Target, a VOC domain-containing protein from Vibrionaceae: MKDITTTWQFDHLSVFSREEDETLLKLATVLGLHQGKRPAFPFPGRWFYQGKDALLHVVDVEDEAQVKLNHVAFRSEIPANRLMAKLDAAGFDFTLARVPEEGVVQVFLAVGTLLIELDVPDTDMPEDIPVVRSANQLKH

Starting design, a 72-residue minibinder: GYVEYEIEPREPNREDGRKRYILFFPVGGREYVVESLEELRELIDKAKDPSRRRLLRLLLRVVSRYIRYYVQ

Folding the sequences together gives this model.
Amino acid sequence: MKDITTTWQFDHLSVFSREEDETLLKLATVLGLHQGKRPAFPFPGRWFYQGKDALLHVVDVEDEAQVKLNHVAFRSEIPANRLMAKLDAAGFDFTLARVPEEGVVQVFLAVGTLLIELDVPDTDMPEDIPVVRSANQLKH
Amino acid sequence: GYVEYEIEPREPNREDGRKRYILFFPVGGREYVVESLEELRELIDKAKDPSRRRLLRLLLRVVSRYIRYYVQ
């Protein structure tokens, strides 16, 4: 019924950075972010929080040298099948995977060099969508 | 269009103890198993349909963040 159900919220910014990059750490301090708990991903990284929100996700890398944008993520309450229909109608290509433990479908699409993550509830999904293991599930 | 995928980490059986990743995705009613980014790049190079090639390139960008450390 209403435009309110199509509201999107910023979830996080993800970057690649060397572990020793002091400029990124200084920026986090200037912004008042603090490092906090991060799921047990099989790759090194750090999450920086404002309150309870992990707004900045860092994937630690060694050989690309410069801080580099990975992706920007948004979340919404739009059902996944509705999101898929909207993206198809707008002519987007996207990847799609379910994260059943979180009740979330994770969608990625590209806008030029910008990779966008869209997270929505796992409702009214087509039956044949493969299960995507979350970062916490990648250890199986 | 879209592509569905699953990433399954595997126990290390490499010298350095790093985890390996297996990517499963349906393509034309078949499941493909890819164990490295190089294998996925080969599928992209062989794809004749431009739309399929674009989807596989997008998949490569997405999954590279999970297995960047484990693929040469």

The binder's first strand pairs with the target strand spanning Asp93 to Ala97, while its second helix reaches from target Asp93 toward the loops bearing Phe43 and Val61. All structures and binding effects described here are computed, not measured. Each variant is built on the template, the best design so far. Replacements are always in the binder, and the contact partners named belong to the target.

## Variant 1

Val3 changes to Lys, Ile7 to Thr and Lys19 to Glu. Val3 hydrogen-bonds through its backbone to Phe94 and Leu96 and touches Thr95; Ile7 meets Leu138, and Lys19 grazes Pro42.

Against the template, the variant ranks far lower for predicted binding. No reliable complex emerges. Losing two branched hydrophobic side chains may undermine the pairing strand.

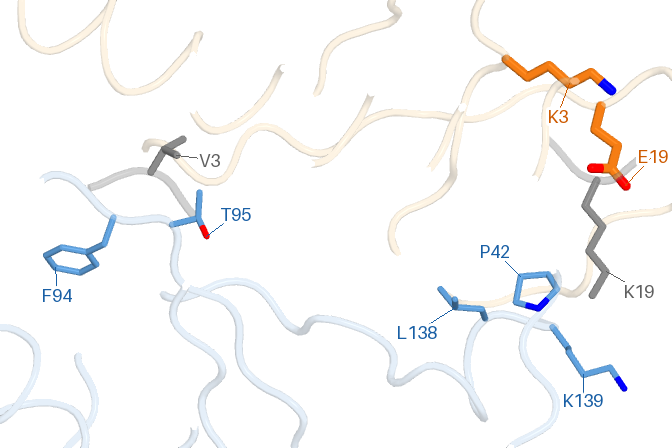
Val3 to Lys and Lys19 to Glu, overlaid on the template pose near target Pro42, Phe94 and Thr95, with old side chains gray, new ones orange and target residues blue. Only one of the repeated predictions is pictured each time, with dashes for its possible hydrogen bonds; the discussion ignores those that don't recur across predictions.

## Variant 2

Tyr5 becomes Trp, Glu6 becomes Asp and Tyr21 becomes His. Tyr5 lies across Thr95, Leu96 and Ala97; Glu6 touches Val131 and forms a salt bridge with Arg133. Tyr21 has no steady partner.

These replacements are expected to weaken binding. Trp5 keeps the backbone bond to Leu96 but rests only on Ala97, and Asp6 loses the salt bridge, probably for lack of reach.

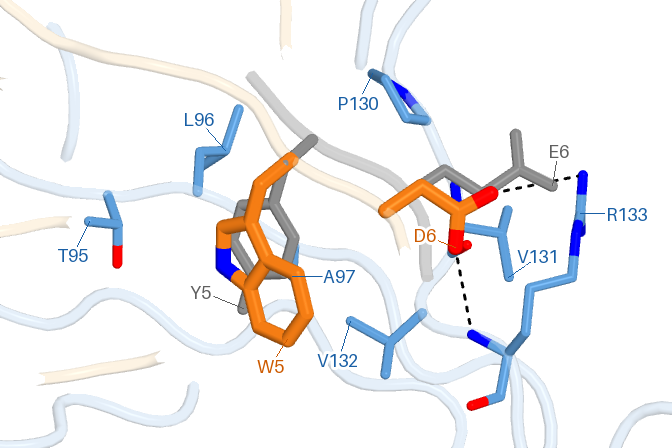
Tyr5 to Trp and Glu6 to Asp, with target Thr95, Ala97 and Arg133.

## Variant 3

Tyr2 changes to Leu, Val3 to Ser and Leu59 to Glu. Tyr2 rests against Met84 and Phe94, Val3 pairs with the target strand, and Leu59 brushes Thr95.

In the model, this combination strongly disfavors binding. Its placement is uncertain. Leucine offers less surface than tyrosine and serine supports strands less well than valine, either of which could contribute.

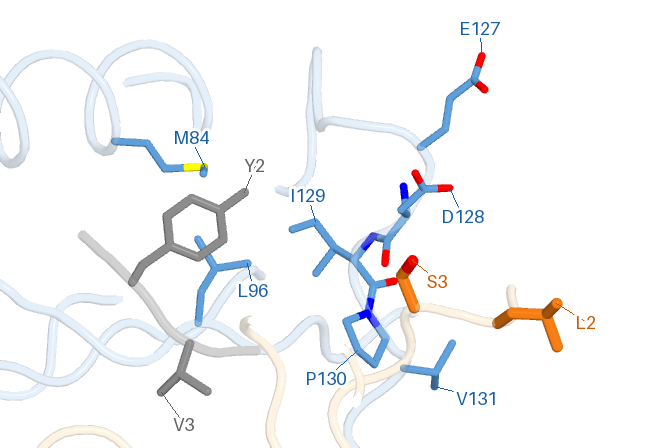
Tyr2 to Leu and Val3 to Ser, overlaid on the template pose near target Met84 and Leu96.

## Variant 4

Tyr2 becomes Phe, Glu4 becomes Asp and Glu8 becomes Arg. Tyr2 contacts Met84 and Phe94, Glu4 contacts Ile129 and Pro130, and Glu8 contacts Arg133.

The modelled interaction loses strength against the template. Phe2 retains both partners, but Asp4 exchanges its own for Leu96, and Arg8 makes no lasting contact, perhaps repelled by target Arg133.

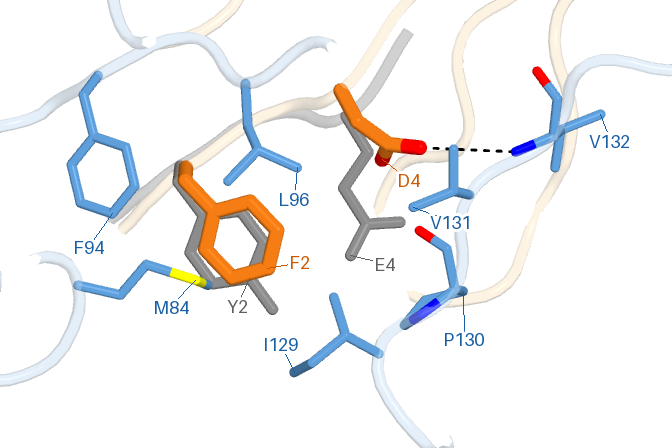
Glu4 to Asp and Tyr2 to Phe, with target Met84, Phe94, Leu96 and Ile129.

## Variant 5

Ile7 changes to Tyr, Glu8 to Asn and Leu55 to Phe. The original residues touch Leu138, Arg133 and Asp93, respectively.

Predicted affinity turns out much lower. No dependable binding arrangement is found; the two aromatic rings may crowd places that accommodate aliphatic side chains.

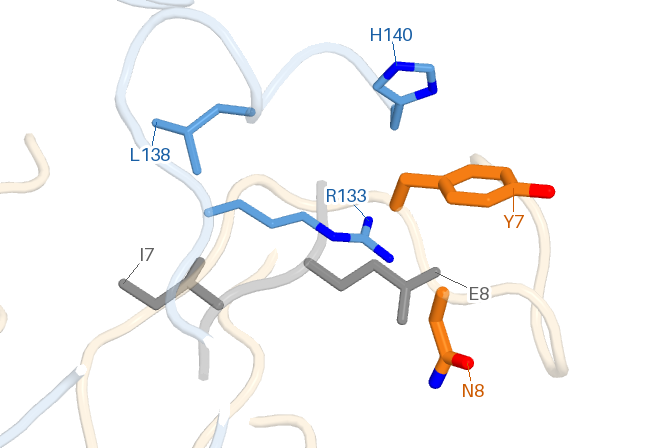
Ile7 to Tyr and Glu8 to Asn, overlaid on the template pose near target Arg133 and Leu138.

## Variant 6

In the second helix, Arg65 becomes Gly, Tyr66 becomes Asn and Val71 becomes Glu. Arg65 grazes Asn70 and His71, Tyr66 touches Leu138, and Val71 has no regular contact.

The variant ranks higher for predicted binding and becomes the template. The binder shifts: Asn66 meets Phe43, Gly65 lies lightly against Phe16 and Val59, and Glu71 stays free. Binder Glu4 leaves Pro130 and forms a salt bridge with Arg98, while binder Gln72 hydrogen-bonds to the backbone of Glu62. Smaller side chains may let the helix settle differently, though no single replacement can be credited.

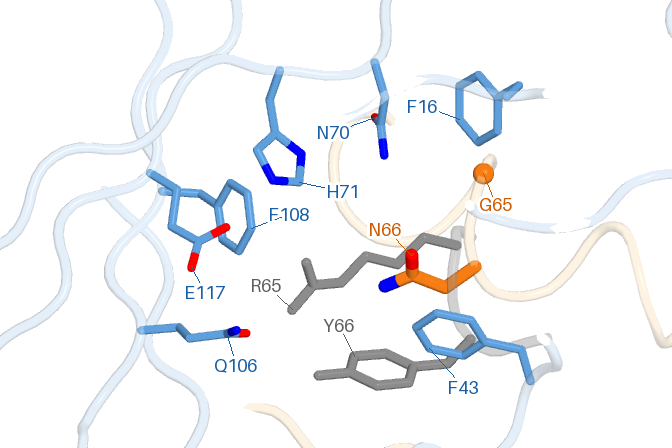
Tyr66 to Asn and Arg65 to Gly, with target Phe16, Phe43, Asn70 and His71.

## Variant 7

Tyr2 changes to His, Glu4 to Val and Arg53 to Lys. Tyr2 now contacts Met84, Phe94 and Leu96; Glu4 touches Leu96 and pairs with Arg98. Arg53 has no steady partner.

Binding is expected to weaken sharply. His2 loses Leu96, Val4 trades the salt bridge for contact with Ile129, and binder Gln72 loses its hydrogen bond. The smaller, more polar histidine may suit this hydrophobic patch poorly.

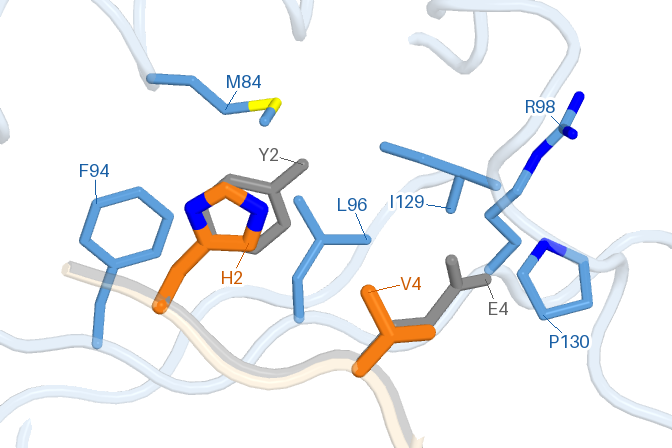
Tyr2 to His and Glu4 to Val, with target Met84, Phe94, Leu96 and Arg98.

## Variant 8

Glu8 becomes Asp, Glu31 becomes Leu and Gln72 becomes Met. Glu8 has no lasting contact, Glu31 skims Val131 and Val132, and Gln72 hydrogen-bonds to the Glu62 backbone.

The set heavily disfavors predicted binding. The complex cannot be modelled reliably. Methionine lacks glutamine's hydrogen-bonding amide, but that alone may not explain so large a drop.

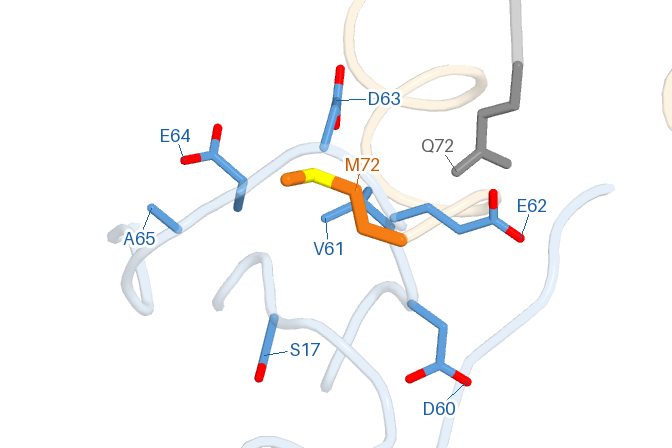
Gln72 to Met, overlaid on the template pose near target Glu62 and Asp63.

## Variant 9

Glu4 changes to Ile and, in the first helix, Asp45 to Ser and Lys46 to Arg. Only Glu4 steadily engages the target, at Leu96 and Arg98.

The computed interaction loses much of its strength. Ile4 touches Leu96 and Ile129 but forms no salt bridge. The binder shifts, separating its Pro9, Val62 and Arg68 from target Pro42, Thr95 and Glu64, respectively. The contacts do not reveal which replacement drives this movement.

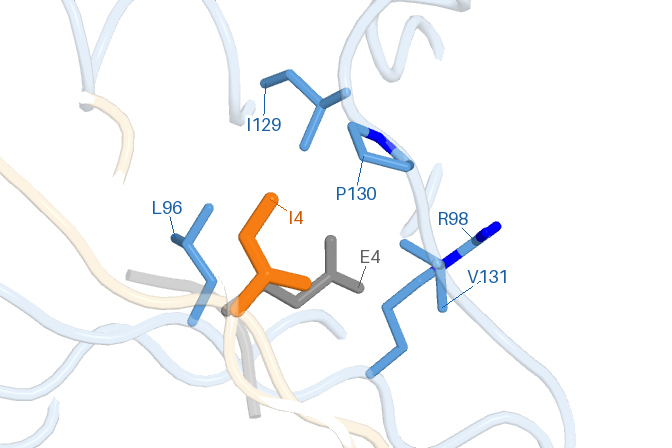
Glu4 to Ile, with target Leu96, Arg98 and Ile129.

## Variant 10

Tyr5 becomes Arg, Glu8 becomes Asp and Glu31 becomes Ile. Tyr5 covers Thr95 to Ala97, Glu8 is unengaged, and Glu31 grazes Val131 and Val132.

Modelled affinity comes out far lower. No convincing placement results. A flexible, charged arginine is plausibly a poor substitute for a flat ring against the target strand.

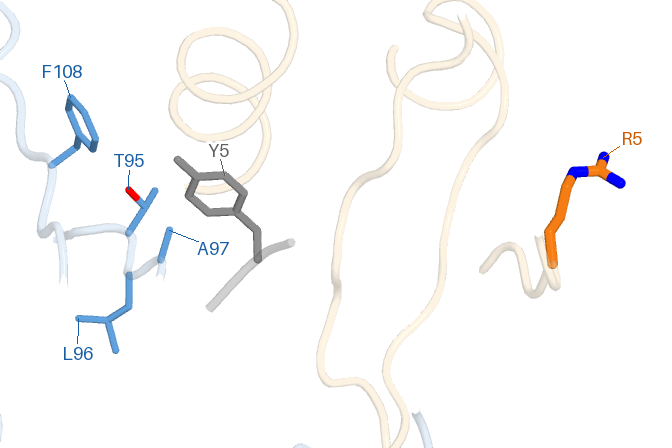
Tyr5 to Arg, overlaid on the template pose near target Thr95, Leu96 and Ala97.

## Variant 11

Glu4 changes to Val, Glu31 to Arg and Leu59 to Phe. Glu4 engages Leu96 and Arg98, Glu31 brushes Val131 and Val132, and Leu59 rests on Thr95.

The variant ranks well below the template for predicted binding. Its position is too uncertain to assign contacts. Crowding by binder Phe59 and the charge reversal at position 31 are possible causes.

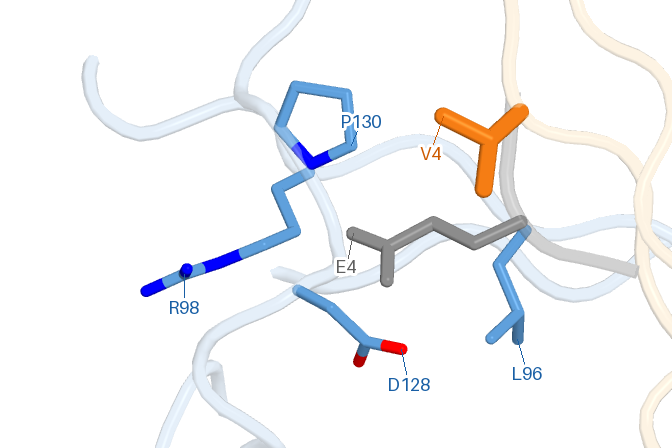
Glu4 to Val, with target Leu96 and Arg98.

## Variant 12

Glu4 becomes Asn, Arg54 becomes Asp and Arg68 becomes Ala. Each original residue forms salt bridges: Glu4 with Arg98, Arg54 with Asp93, and Arg68 with Asp63 and Glu64.

Weaker binding is expected. Asn4 retains Leu96, but Asp54 only skims Asp93 and Ala68 only skims Val61. The lost charge pairs, and like charges meeting at target Asp93, probably account for the decline.

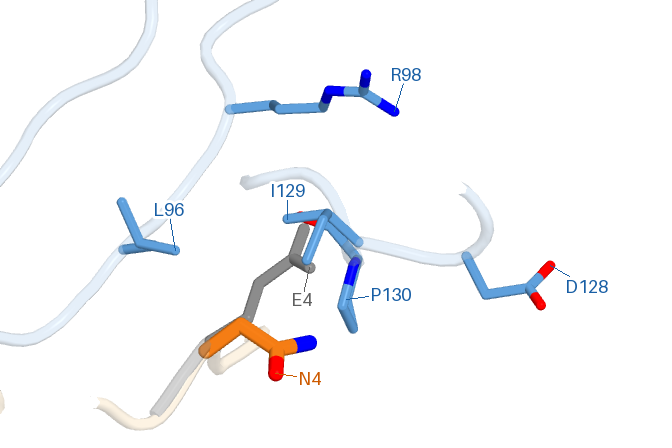
Glu4 to Asn, with target Leu96 and Arg98.

## Variant 13

Glu6 changes to Asp, Glu31 to Phe and Arg68 to Tyr. Glu6 now grazes Ala135 and Glu31 grazes Val131 and Val132, while Arg68 touches Val61 and pairs with Asp63 and Glu64.

The computation indicates that these replacements greatly disfavor binding. It yields no trustworthy complex. Tyrosine cannot offset the acidic loop's charge, which may contribute.

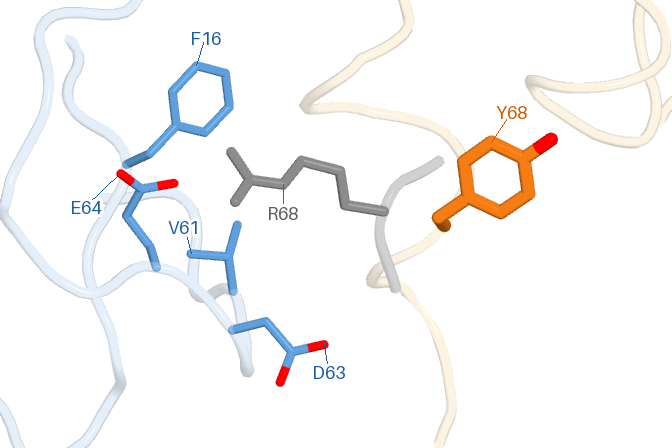
Arg68 to Tyr, with target Val61, Asp63 and Glu64.

## Variant 14

Glu4 becomes Val, Lys19 becomes Arg and Pro26 becomes Val. Glu4 contacts Leu96 and Arg98; neither Lys19, in a loop, nor Pro26, in the second strand, has a steady partner.

The predicted interaction gains strength, and this variant becomes the template. Val4 nestles against Leu96, Ile129 and Pro130, Val26 joins it at Pro130, and Arg19 forms a salt bridge with Glu62. Binder Tyr2 also reaches Ile129. A broader hydrophobic patch and a new charge pair may outweigh the lost bridge to Arg98. Val4 also appears in variants 7 and 11, so its value seems to depend on accompanying replacements.

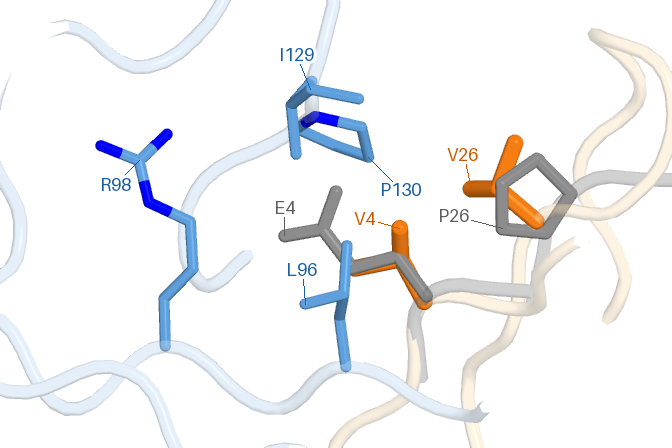
Glu4 to Val and Pro26 to Val, with target Leu96, Ile129 and Pro130.

## Variant 15

Tyr2 changes to His, Tyr5 to Gln and Pro9 to Gly. Tyr2 contacts Met84, Phe94, Leu96 and Ile129, Tyr5 spans Thr95 to Ala97, and Pro9 touches Pro42.

Computed affinity falls steeply. The binder finds no well-defined position, plausibly because the strand loses both hydrophobic surface and proline's rigidity.

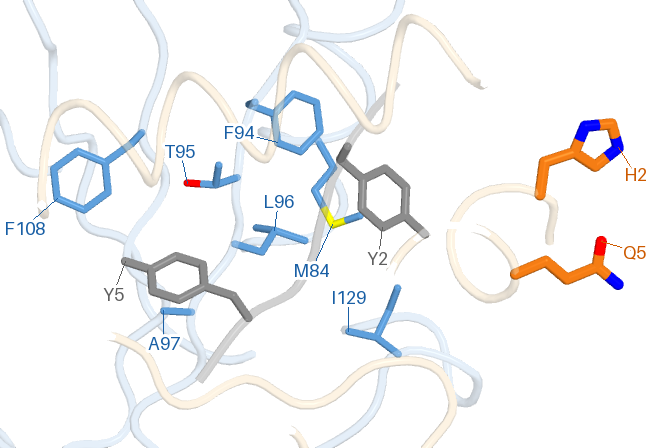
Tyr5 to Gln and Tyr2 to His, overlaid on the template pose near target Met84, Phe94 and Leu96.

## Variant 16

Tyr5 becomes Gln, Phe24 becomes Arg and Arg61 becomes Gln. Tyr5 covers Thr95 to Ala97, Phe24 touches Pro130 and Leu138, and Arg61 hydrogen-bonds to the backbone of Gly112 and Thr113.

The variant ranks below the template for predicted binding. Gln5 keeps only its backbone bond to Leu96, Arg24 disengages, and Gln61 exchanges the hydrogen bonds for contact with Leu115. Lost aromatic packing and polar anchoring probably both matter.

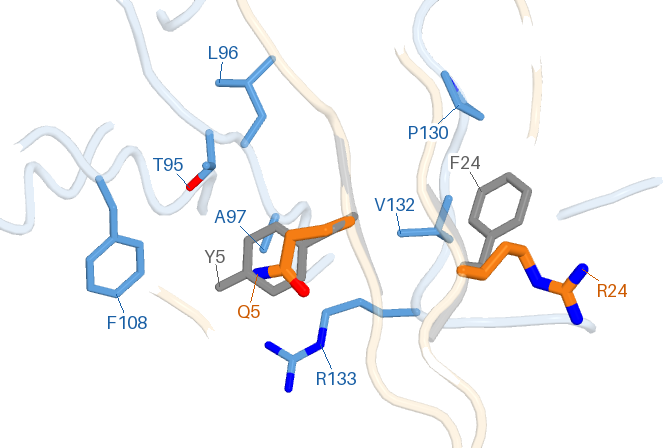
Tyr5 to Gln and Phe24 to Arg, with target Thr95, Leu96, Ala97 and Pro130.

## What the target favors

The best design is variant 14, which carries forward the replacements of variant 6. Its interface is confidently modelled, and its predicted binding is far better than that of the starting design.

Final sequence: GYVVYEIEPREPNREDGRRRYILFFVVGGREYVVESLEELRELIDKAKDPSRRRLLRLLLRVVSGNIRYYEQ

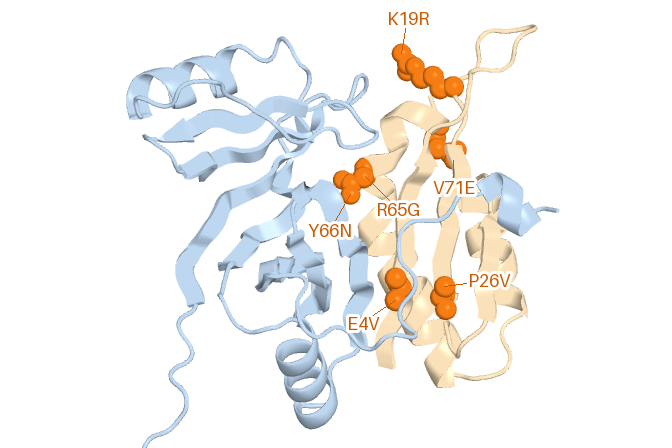
The final complex, with the target pale blue, the binder pale orange and side chains differing from the start as orange spheres.

Because replacements always come in groups, preferences at single positions remain inferences. The predictions favor a binder strand paired with target Phe94 and Leu96, with tyrosines at positions 2 and 5 and valine at 3. Binder Val4, Phe24 and Val26 together supply hydrophobic cover around target Pro130.

Along the binder's helix, Leu58 and Val62 provide nonpolar contact around target Thr95, and small residues at 65 and 66 appear to suit the region near target Phe43. Binder arginines at 19, 54 and 68 complement target Glu62, Asp93 and the Asp63/Glu64 pair, respectively, while binder Arg61 bonds to the target backbone.

The predictions discourage combinations that put smaller or charged residues in place of the strand's tyrosines, remove the helix's interface arginines, or introduce bulky rings at binder positions 7, 55 or 59.